# Designing an antibody Fv against a VbhA antitoxin domain

The target was the antitoxin VbhA domain-containing protein from Bifidobacteriaceae.

Target sequence: MSVQQISPTEQARRARLVKEATHSIEMEGGVFTDASNMDLQQYILGNLTIEECIKRNRYRYGLNNG

Starting Fv, numbered sequentially along each chain: VH: QVQLQESGPGLVKPSETLSLTCTVSGGSLGQLFYSWGWIRQPPGKGLEWIGSILLTSYATYNPSLKSRVTISVDTSKNQFSLKMNSMTAADTAVYYCARLRLGFFTSGGSFLGDYFSYWGQGTLVTVSS VL: QSALTQPPSVSGAPGQRVAISCTGSSATIGPRNPVHWYQQLPRTAPKLLIYGNSKRPSGVPDRFSGSQSGTSASLVITGLQPEDEADYFCQSVDSNLFSPVFGTGTKVTVL

Here is the predicted structure of the unmutated complex.
Amino acid sequence: MSVQQISPTEQARRARLVKEATHSIEMEGGVFTDASNMDLQQYILGNLTIEECIKRNRYRYGLNNG
Amino acid sequence: QVQLQESGPGLVKPSETLSLTCTVSGGSLGQLFYSWGWIRQPPGKGLEWIGSILLTSYATYNPSLKSRVTISVDTSKNQFSLKMNSMTAADTAVYYCARLRLGFFTSGGSFLGDYFSYWGQGTLVTVSS
Amino acid sequence: QSALTQPPSVSGAPGQRVAISCTGSSATIGPRNPVHWYQQLPRTAPKLLIYGNSKRPSGVPDRFSGSQSGTSASLVITGLQPEDEADYFCQSVDSNLFSPVFGTGTKVTVL
């Protein structure tokens, strides 16, 4: 809803980091869920921080908030 | 290959602040899904996690130490740092910096972290008058 | 902070098998809390030995193996060699503290 756009240069930098991290995980046999991929797109756009993406992933699988 | 190197004083007086820096080479602090941590080991004893920090400056701390610990990151120098206030003799230990591989769940359900993939060689900090 | 419990020491002769237990709770070891292992040779830093319960990083011999069942984990060394004499620590994430927690450590002595 709220759009706090970061610069196109920073979006491109974040996209490269996400691509590298995704590839690294896939090489270890991991497959990102659609929900995690959507969160990482929000990171690229500047709507989520990387720590929020990690927390959301862990919450979905019950690690956080025991 | 990623390498970590601790630097700082080996002797700290009681009640003073410890300040250590870890320099990272062979890789950058900016990679996603890694954080950068400090662990200590009193002589002849086990390992205690102190805290870890993301490149965004989001830090997490061992609750037992949180009130006197600050971890910071300087991405321009590829360094992260530890400050620990109010040092006592009980804080005498080897202090290690390390890279923490953060885990998350994939569609297969596997969780592969959080583990310390690379460690510095450690630096002994003695708290003595 | 909670710790994972390990025996203080184990020993074996060269060529033998030794096992090191790592005992936790439902908050520290389980399907969502994999166990990792570190080897600490005398006067050196710990080194990652096993991660994700059973995975070996490149360069770690296959005589080191790990497993997890229930709220416990095990590191097994087969074909024990003199250079395996070291301290071994397990580690997981405490779900209640959202933080790494280490085991109490086990000294392996090669007779």

All structures and binding effects were predicted by computer rather than measured.

## Step 1: heavy glycine 103 to glutamate

Heavy Gly103, in CDR-H3, hydrogen-bonded through its backbone to target Arg58. Versus the starting baseline, the variant was predicted to be the weaker binder. Glutamate found no stable partner, and heavy Phe105 lost its backbone bond to target Asn57. Adding a side chain probably disturbed the loop's shape.

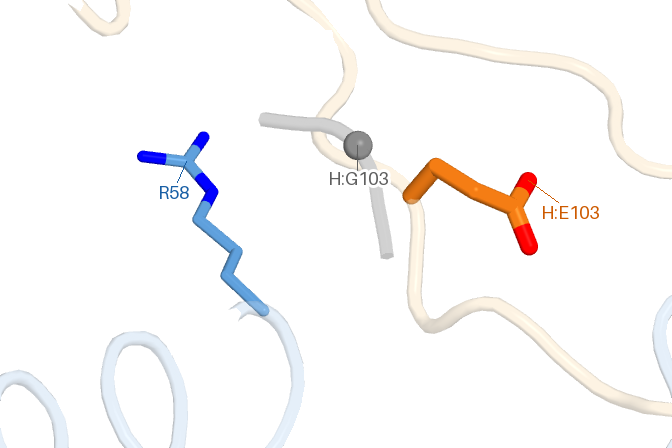
Heavy glycine 103 to glutamate beside target Arg58, with the old residue gray, the new orange and the target blue. These views use one predicted model apiece and draw its polar contacts as dashes; a bond that most other predictions lack is treated as absent in the text.

## Step 2: heavy leucine 32 to tyrosine

Heavy Leu32, in CDR-H1, nestled among target Leu17, Val18, Ala21, Tyr43 and Ile50. The predicted binding verdict was strongly unfavorable. No reliable pose emerged, but tyrosine may have been too bulky for this hydrophobic pocket between helices.

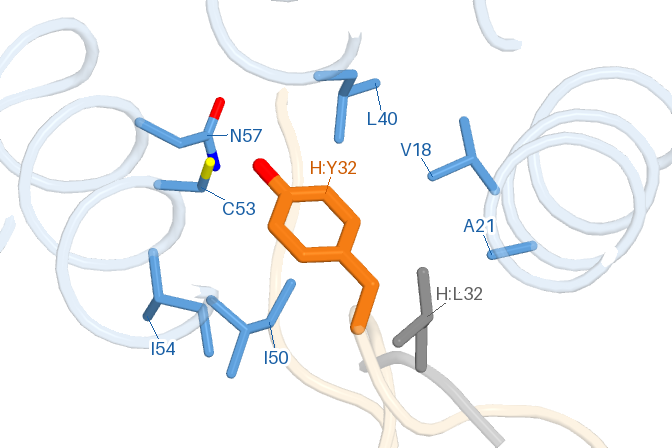
Heavy leucine 32 to tyrosine, with target Val18, Ala21, Leu40 and Ile50.

## Step 3: heavy glycine 103 to aspartate, heavy phenylalanine 111 to glutamate, light arginine 32 to tyrosine

Heavy Gly103 bonded to target Arg58, heavy Phe111 touched target Arg58 and Leu63, and light Arg32 bonded to target Tyr61. Against the baseline, the variant lost heavily on predicted affinity. Neither acid made lasting contact, although the tyrosine lay against target Tyr61. Opposite charge near target Arg58 apparently was not enough, though no single replacement could be blamed.

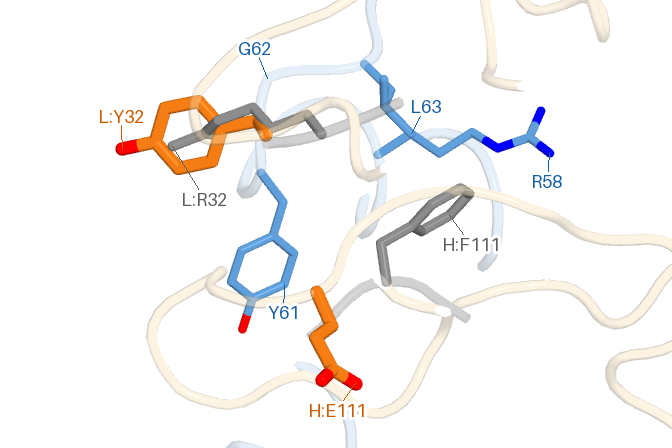
Light arginine 32 to tyrosine and heavy phenylalanine 111 to glutamate, with target Arg58, Tyr61 and Leu63.

## Step 4: heavy leucine 32 to arginine

Heavy Leu32 occupied the pocket around target Val18 and Ile50. The variant was modelled as a far weaker binder than the baseline. Its pose was uncertain; burying a charge among nonpolar side chains was probably costly.

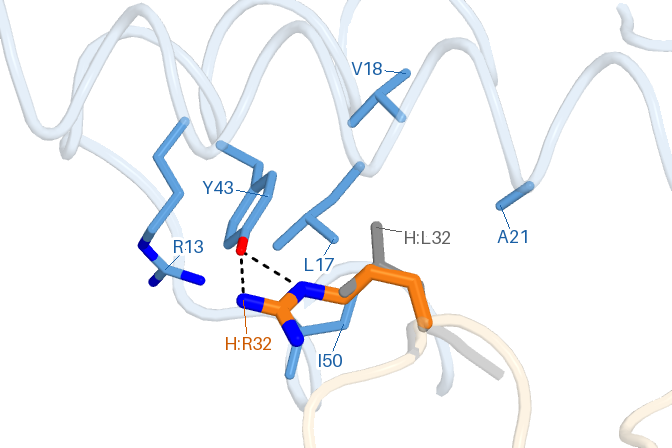
Heavy leucine 32 to arginine, with target Leu17, Val18, Tyr43 and Ile50.

## Step 5: heavy leucine 54 to isoleucine, phenylalanine 104 to glycine and aspartate 114 to tyrosine

Heavy Leu54 touched target Glu51, heavy Phe104 touched target Phe32 and Asn57, and heavy Asp114 formed a salt bridge with target Arg58. The computed binding verdict was unfavorable. Isoleucine reached target Ile54 and tyrosine reached target Leu63, while glycine only grazed the surface. Losing the ring, the salt bridge or both may have outweighed these gains.

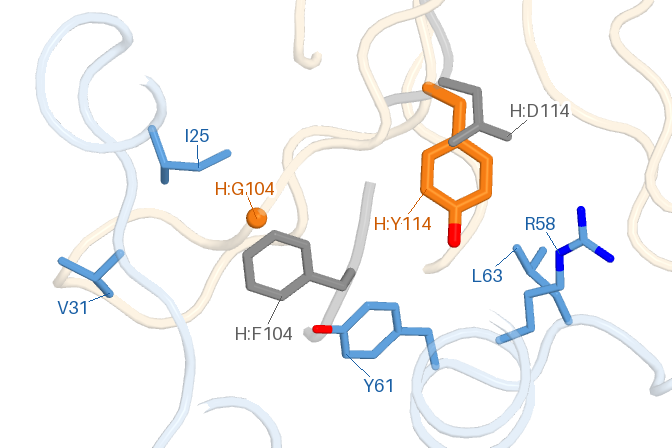
Heavy phenylalanine 104 to glycine and aspartate 114 to tyrosine near target Ile25, Val31, Arg58 and Leu63, with the old binder overlaid on the new pose.

## Step 6: heavy leucine 32 to alanine, heavy threonine 56 to alanine, light arginine 32 to leucine

Heavy Leu32 filled its pocket, while heavy Thr56 and light Arg32 hydrogen-bonded to target Glu51 and Tyr61, respectively. The variant lost badly to the baseline on predicted affinity. Without a dependable pose, an underfilled pocket and missing hydrogen bonds remained only plausible causes.

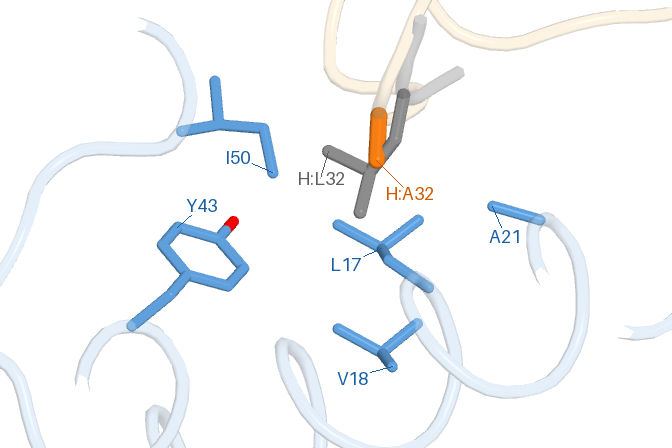
Heavy leucine 32 to alanine, with target Leu17, Val18, Ala21, Tyr43 and Ile50.

## Step 7: light arginine 32 to asparagine

Light Arg32, in CDR-L1, rested on target Tyr61 and bonded to its backbone. The variant was predicted to bind about as well as the baseline, which was retained. Asparagine merely brushed target Tyr61, Gly62 and Leu63, suggesting that the arginine's contacts contributed little.

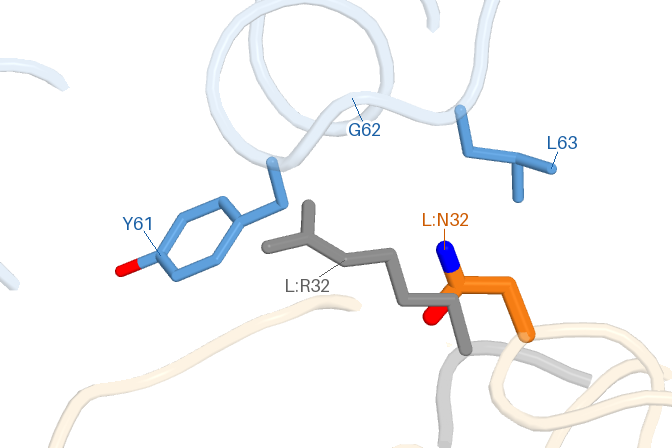
Light arginine 32 to asparagine, with target Tyr61, Gly62 and Leu63.

## Step 8: heavy glycine 30 to glutamate

Heavy Gly30, in CDR-H1, scarcely reached target Leu17. The predicted binding verdict was favorable, and the variant became the baseline. Glutamate formed a salt bridge with target Arg13, although heavy Ser107 stopped packing against target Val31. The gain probably came from pairing charges at a previously underused position.

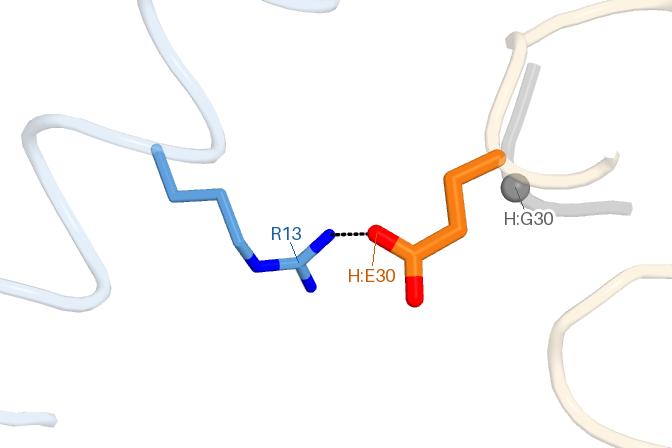
Heavy glycine 30 to glutamate, with target Arg13.

## Step 9: heavy leucine 102 to tyrosine, light arginine 32 to asparagine, light asparagine 96 to valine

Heavy Leu102 grazed target Ile54 and Arg58, light Arg32 bonded to target Tyr61, and light Asn96 had no regular partner. Against the new baseline, the variant lost on computed affinity. Tyrosine met target Ile54, asparagine kept the bond, and valine remained unengaged. However, heavy Gly103 and Phe105 lost contact with target Arg58, perhaps because the larger ring displaced CDR-H3.

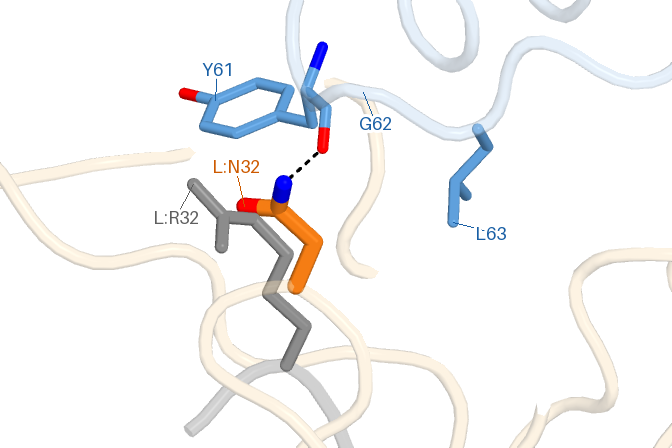
Light arginine 32 to asparagine, beside target Tyr61, Gly62 and Leu63.

## Step 10: heavy serine 57 to glycine, heavy phenylalanine 105 to isoleucine, light lysine 55 to arginine

Heavy Phe105 touched target Arg58, Tyr61 and Leu63, and its backbone bonded to target Asn57; the other two residues lacked stable contacts. The variant was predicted to be the stronger binder, and all three replacements entered the baseline.

The pose shifted. Isoleucine made a backbone-to-backbone hydrogen bond with target Val31 and lay against target Thr33 and Tyr61. Glycine stayed unengaged, and arginine skimmed target Glu28 and Gly29. Heavy Leu54 and Leu102 gained packing with target Ile54, and heavy Phe104 with target Ile25. This hydrophobic repacking plausibly outweighed lost contacts with target Ala21 and Arg58, although no replacement was tested alone.

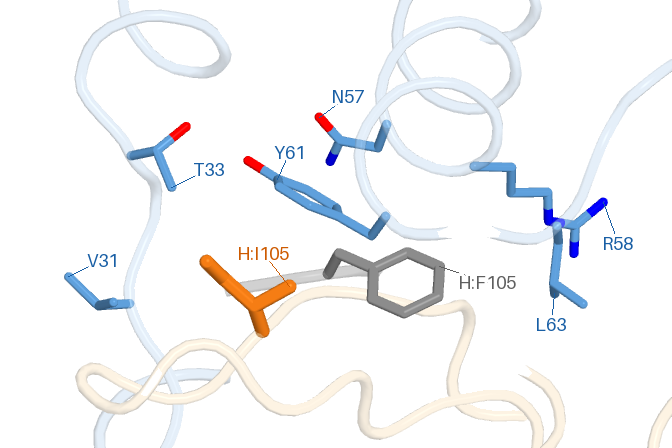
Heavy phenylalanine 105 to isoleucine, with target Val31, Thr33, Asn57 and Tyr61.

## Step 11: heavy phenylalanine 111 to tyrosine

Heavy Phe111 now lay against target Tyr61 and Leu63. The modelled binding verdict was neutral, and the baseline stood. Tyrosine kept both contacts and added target Gly62, so its hydroxyl seemed tolerated but unnecessary.

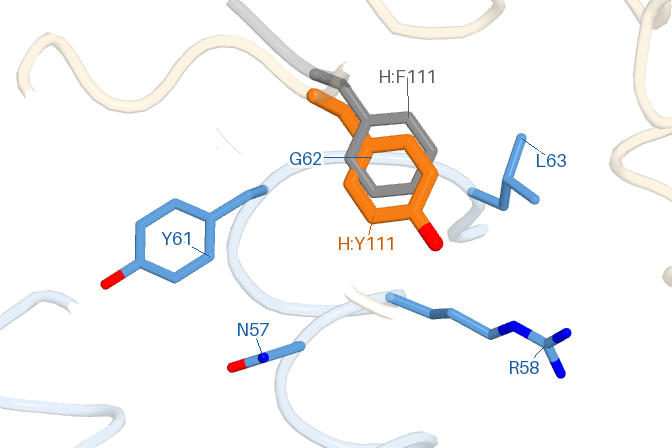
Heavy phenylalanine 111 to tyrosine, with target Tyr61, Gly62 and Leu63.

## Step 12: heavy leucine 55 to tyrosine, tyrosine 58 to lysine and phenylalanine 111 to leucine

Heavy Leu55 brushed target Arg13 and Leu17, heavy Tyr58 touched target Glu51, and heavy Phe111 touched target Tyr61 and Leu63. The variant won on predicted affinity and became the baseline. The new tyrosine packed against target Ile50, while lysine and leucine preserved their predecessors' contacts. Added packing and a positive charge near target Glu51 may both have helped, though their effects were not separated.

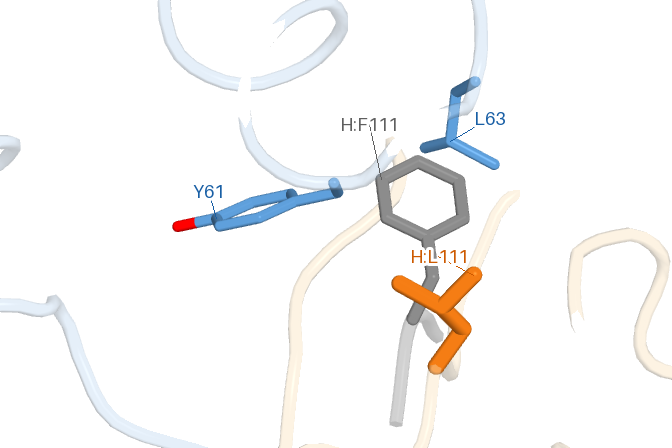
Heavy phenylalanine 111 to leucine, with target Tyr61 and Leu63.

## Step 13: heavy leucine 32 to threonine, arginine 101 to tyrosine and leucine 112 to proline

Heavy Leu32 sat in its pocket, heavy Arg101 engaged target Ser24, Ile25 and Glu28, and heavy Leu112 grazed target Glu28 and Gly29. The variant was predicted to bind far more weakly than the baseline. In a shifted pose, threonine retained only target Ile50, and tyrosine and proline made glancing contacts. Poorer pocket filling and the lost salt bridge to target Glu28 were likely contributors.

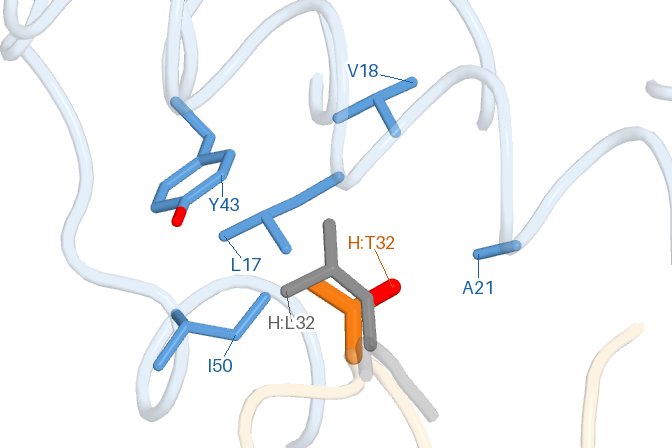
Heavy leucine 32 to threonine, with target Leu17, Val18, Tyr43 and Ile50.

## Step 14: heavy isoleucine 105 to valine

Heavy Ile105 bonded to target Val31 and touched target Thr33 and Tyr61. The computed binding verdict was neutral, so isoleucine stayed. Of these partners, valine lost only Thr33, suggesting that either branched side chain could support the backbone pairing.

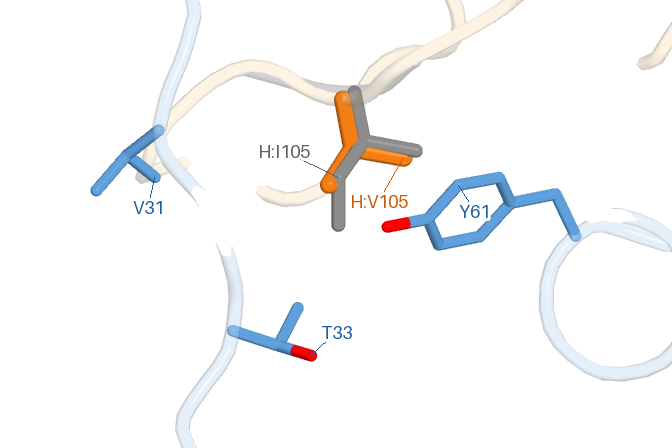
Heavy isoleucine 105 to valine, with target Val31, Thr33 and Tyr61.

## Step 15: heavy leucine 32 to glutamate, heavy phenylalanine 104 to proline, light tyrosine 51 to tryptophan

Heavy Leu32 filled its pocket, heavy Phe104 covered target Ile25, Glu28 and Gly30, and light framework Tyr51 bonded to the backbone of target Glu28. Against the baseline, the variant lost heavily on expected affinity. Glutamate hydrogen-bonded to target Tyr43, proline moved to target Asn57 and Tyr61, and tryptophan touched target Glu28 and Gly29 without bonding. The backbone bond to target Val31 passed from heavy Ile105 to heavy Thr106. Charge burial and loop distortion were both possible causes.

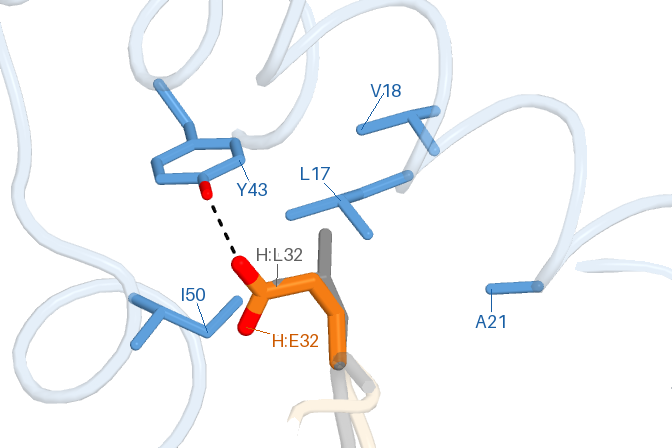
Heavy leucine 32 to glutamate, with target Leu17, Val18, Tyr43 and Ile50.

## Step 16: heavy leucine 54 to glutamate

Heavy Leu54, in CDR-H2, leaned on target Ile54. The variant was predicted to be about as good a binder as the baseline, and leucine stayed. Glutamate only skimmed target Glu51 and Ile54, and heavy Lys58 lost target Glu51. The contacts did not explain why these losses were tolerated.

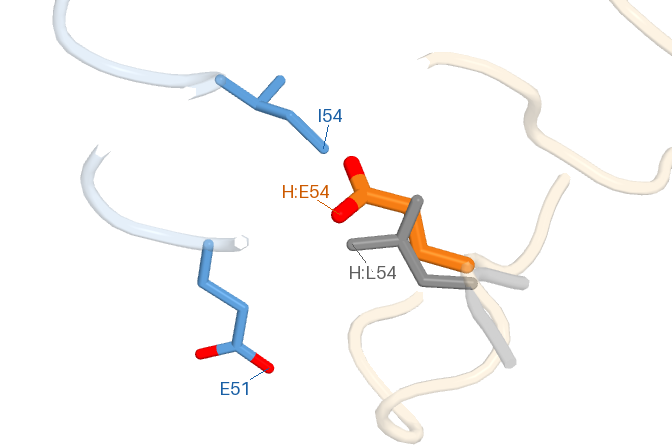
Heavy leucine 54 to glutamate, with target Glu51 and Ile54.

## The resulting design and the target's preferences

The best design combined the replacements from steps 8, 10 and 12 and was predicted to bind far better than the start, with a confidently modelled interface.

Final sequence: VH: QVQLQESGPGLVKPSETLSLTCTVSGGSLEQLFYSWGWIRQPPGKGLEWIGSILYTGKATYNPSLKSRVTISVDTSKNQFSLKMNSMTAADTAVYYCARLRLGFITSGGSLLGDYFSYWGQGTLVTVSS VL: QSALTQPPSVSGAPGQRVAISCTGSSATIGPRNPVHWYQQLPRTAPKLLIYGNSRRPSGVPDRFSGSQSGTSASLVITGLQPEDEADYFCQSVDSNLFSPVFGTGTKVTVL

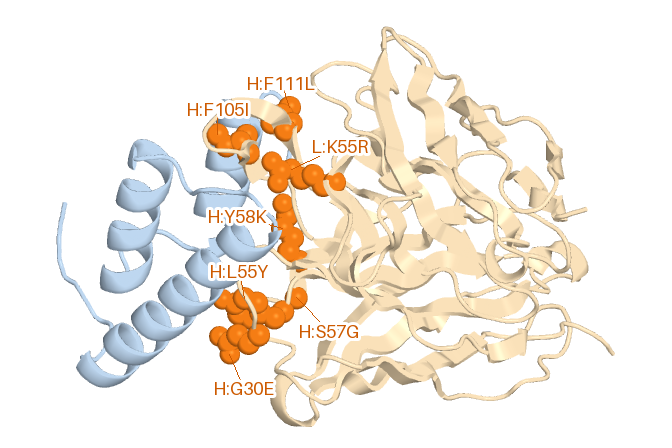
The final complex, with the target pale blue, the binder pale orange and replaced side chains as orange spheres.

The predictions favored a medium-sized hydrophobic anchor, heavy Leu32, among target Leu17, Val18, Tyr43 and Ile50, with the untested heavy Phe33 packed alongside. Around it they favored complementary charges: heavy Glu30 with target Arg13 and, on less direct evidence, heavy Arg101 with target Glu28 and heavy Asp114 with target Arg58.

The preferred designs carried aromatic rings at heavy 55 and 104, isoleucine or valine at heavy 105 beside target Val31, and a nonpolar side chain at heavy 111. Light 32 and heavy 54 each tolerated a quite different residue.

The predictions argued most strongly against changing heavy Leu32: tyrosine and arginine fared badly alone, as did alanine, threonine and glutamate in combinations. They also disfavored acids at heavy 103, despite the nearby target Arg58, and combinations placing glycine or proline at heavy 104.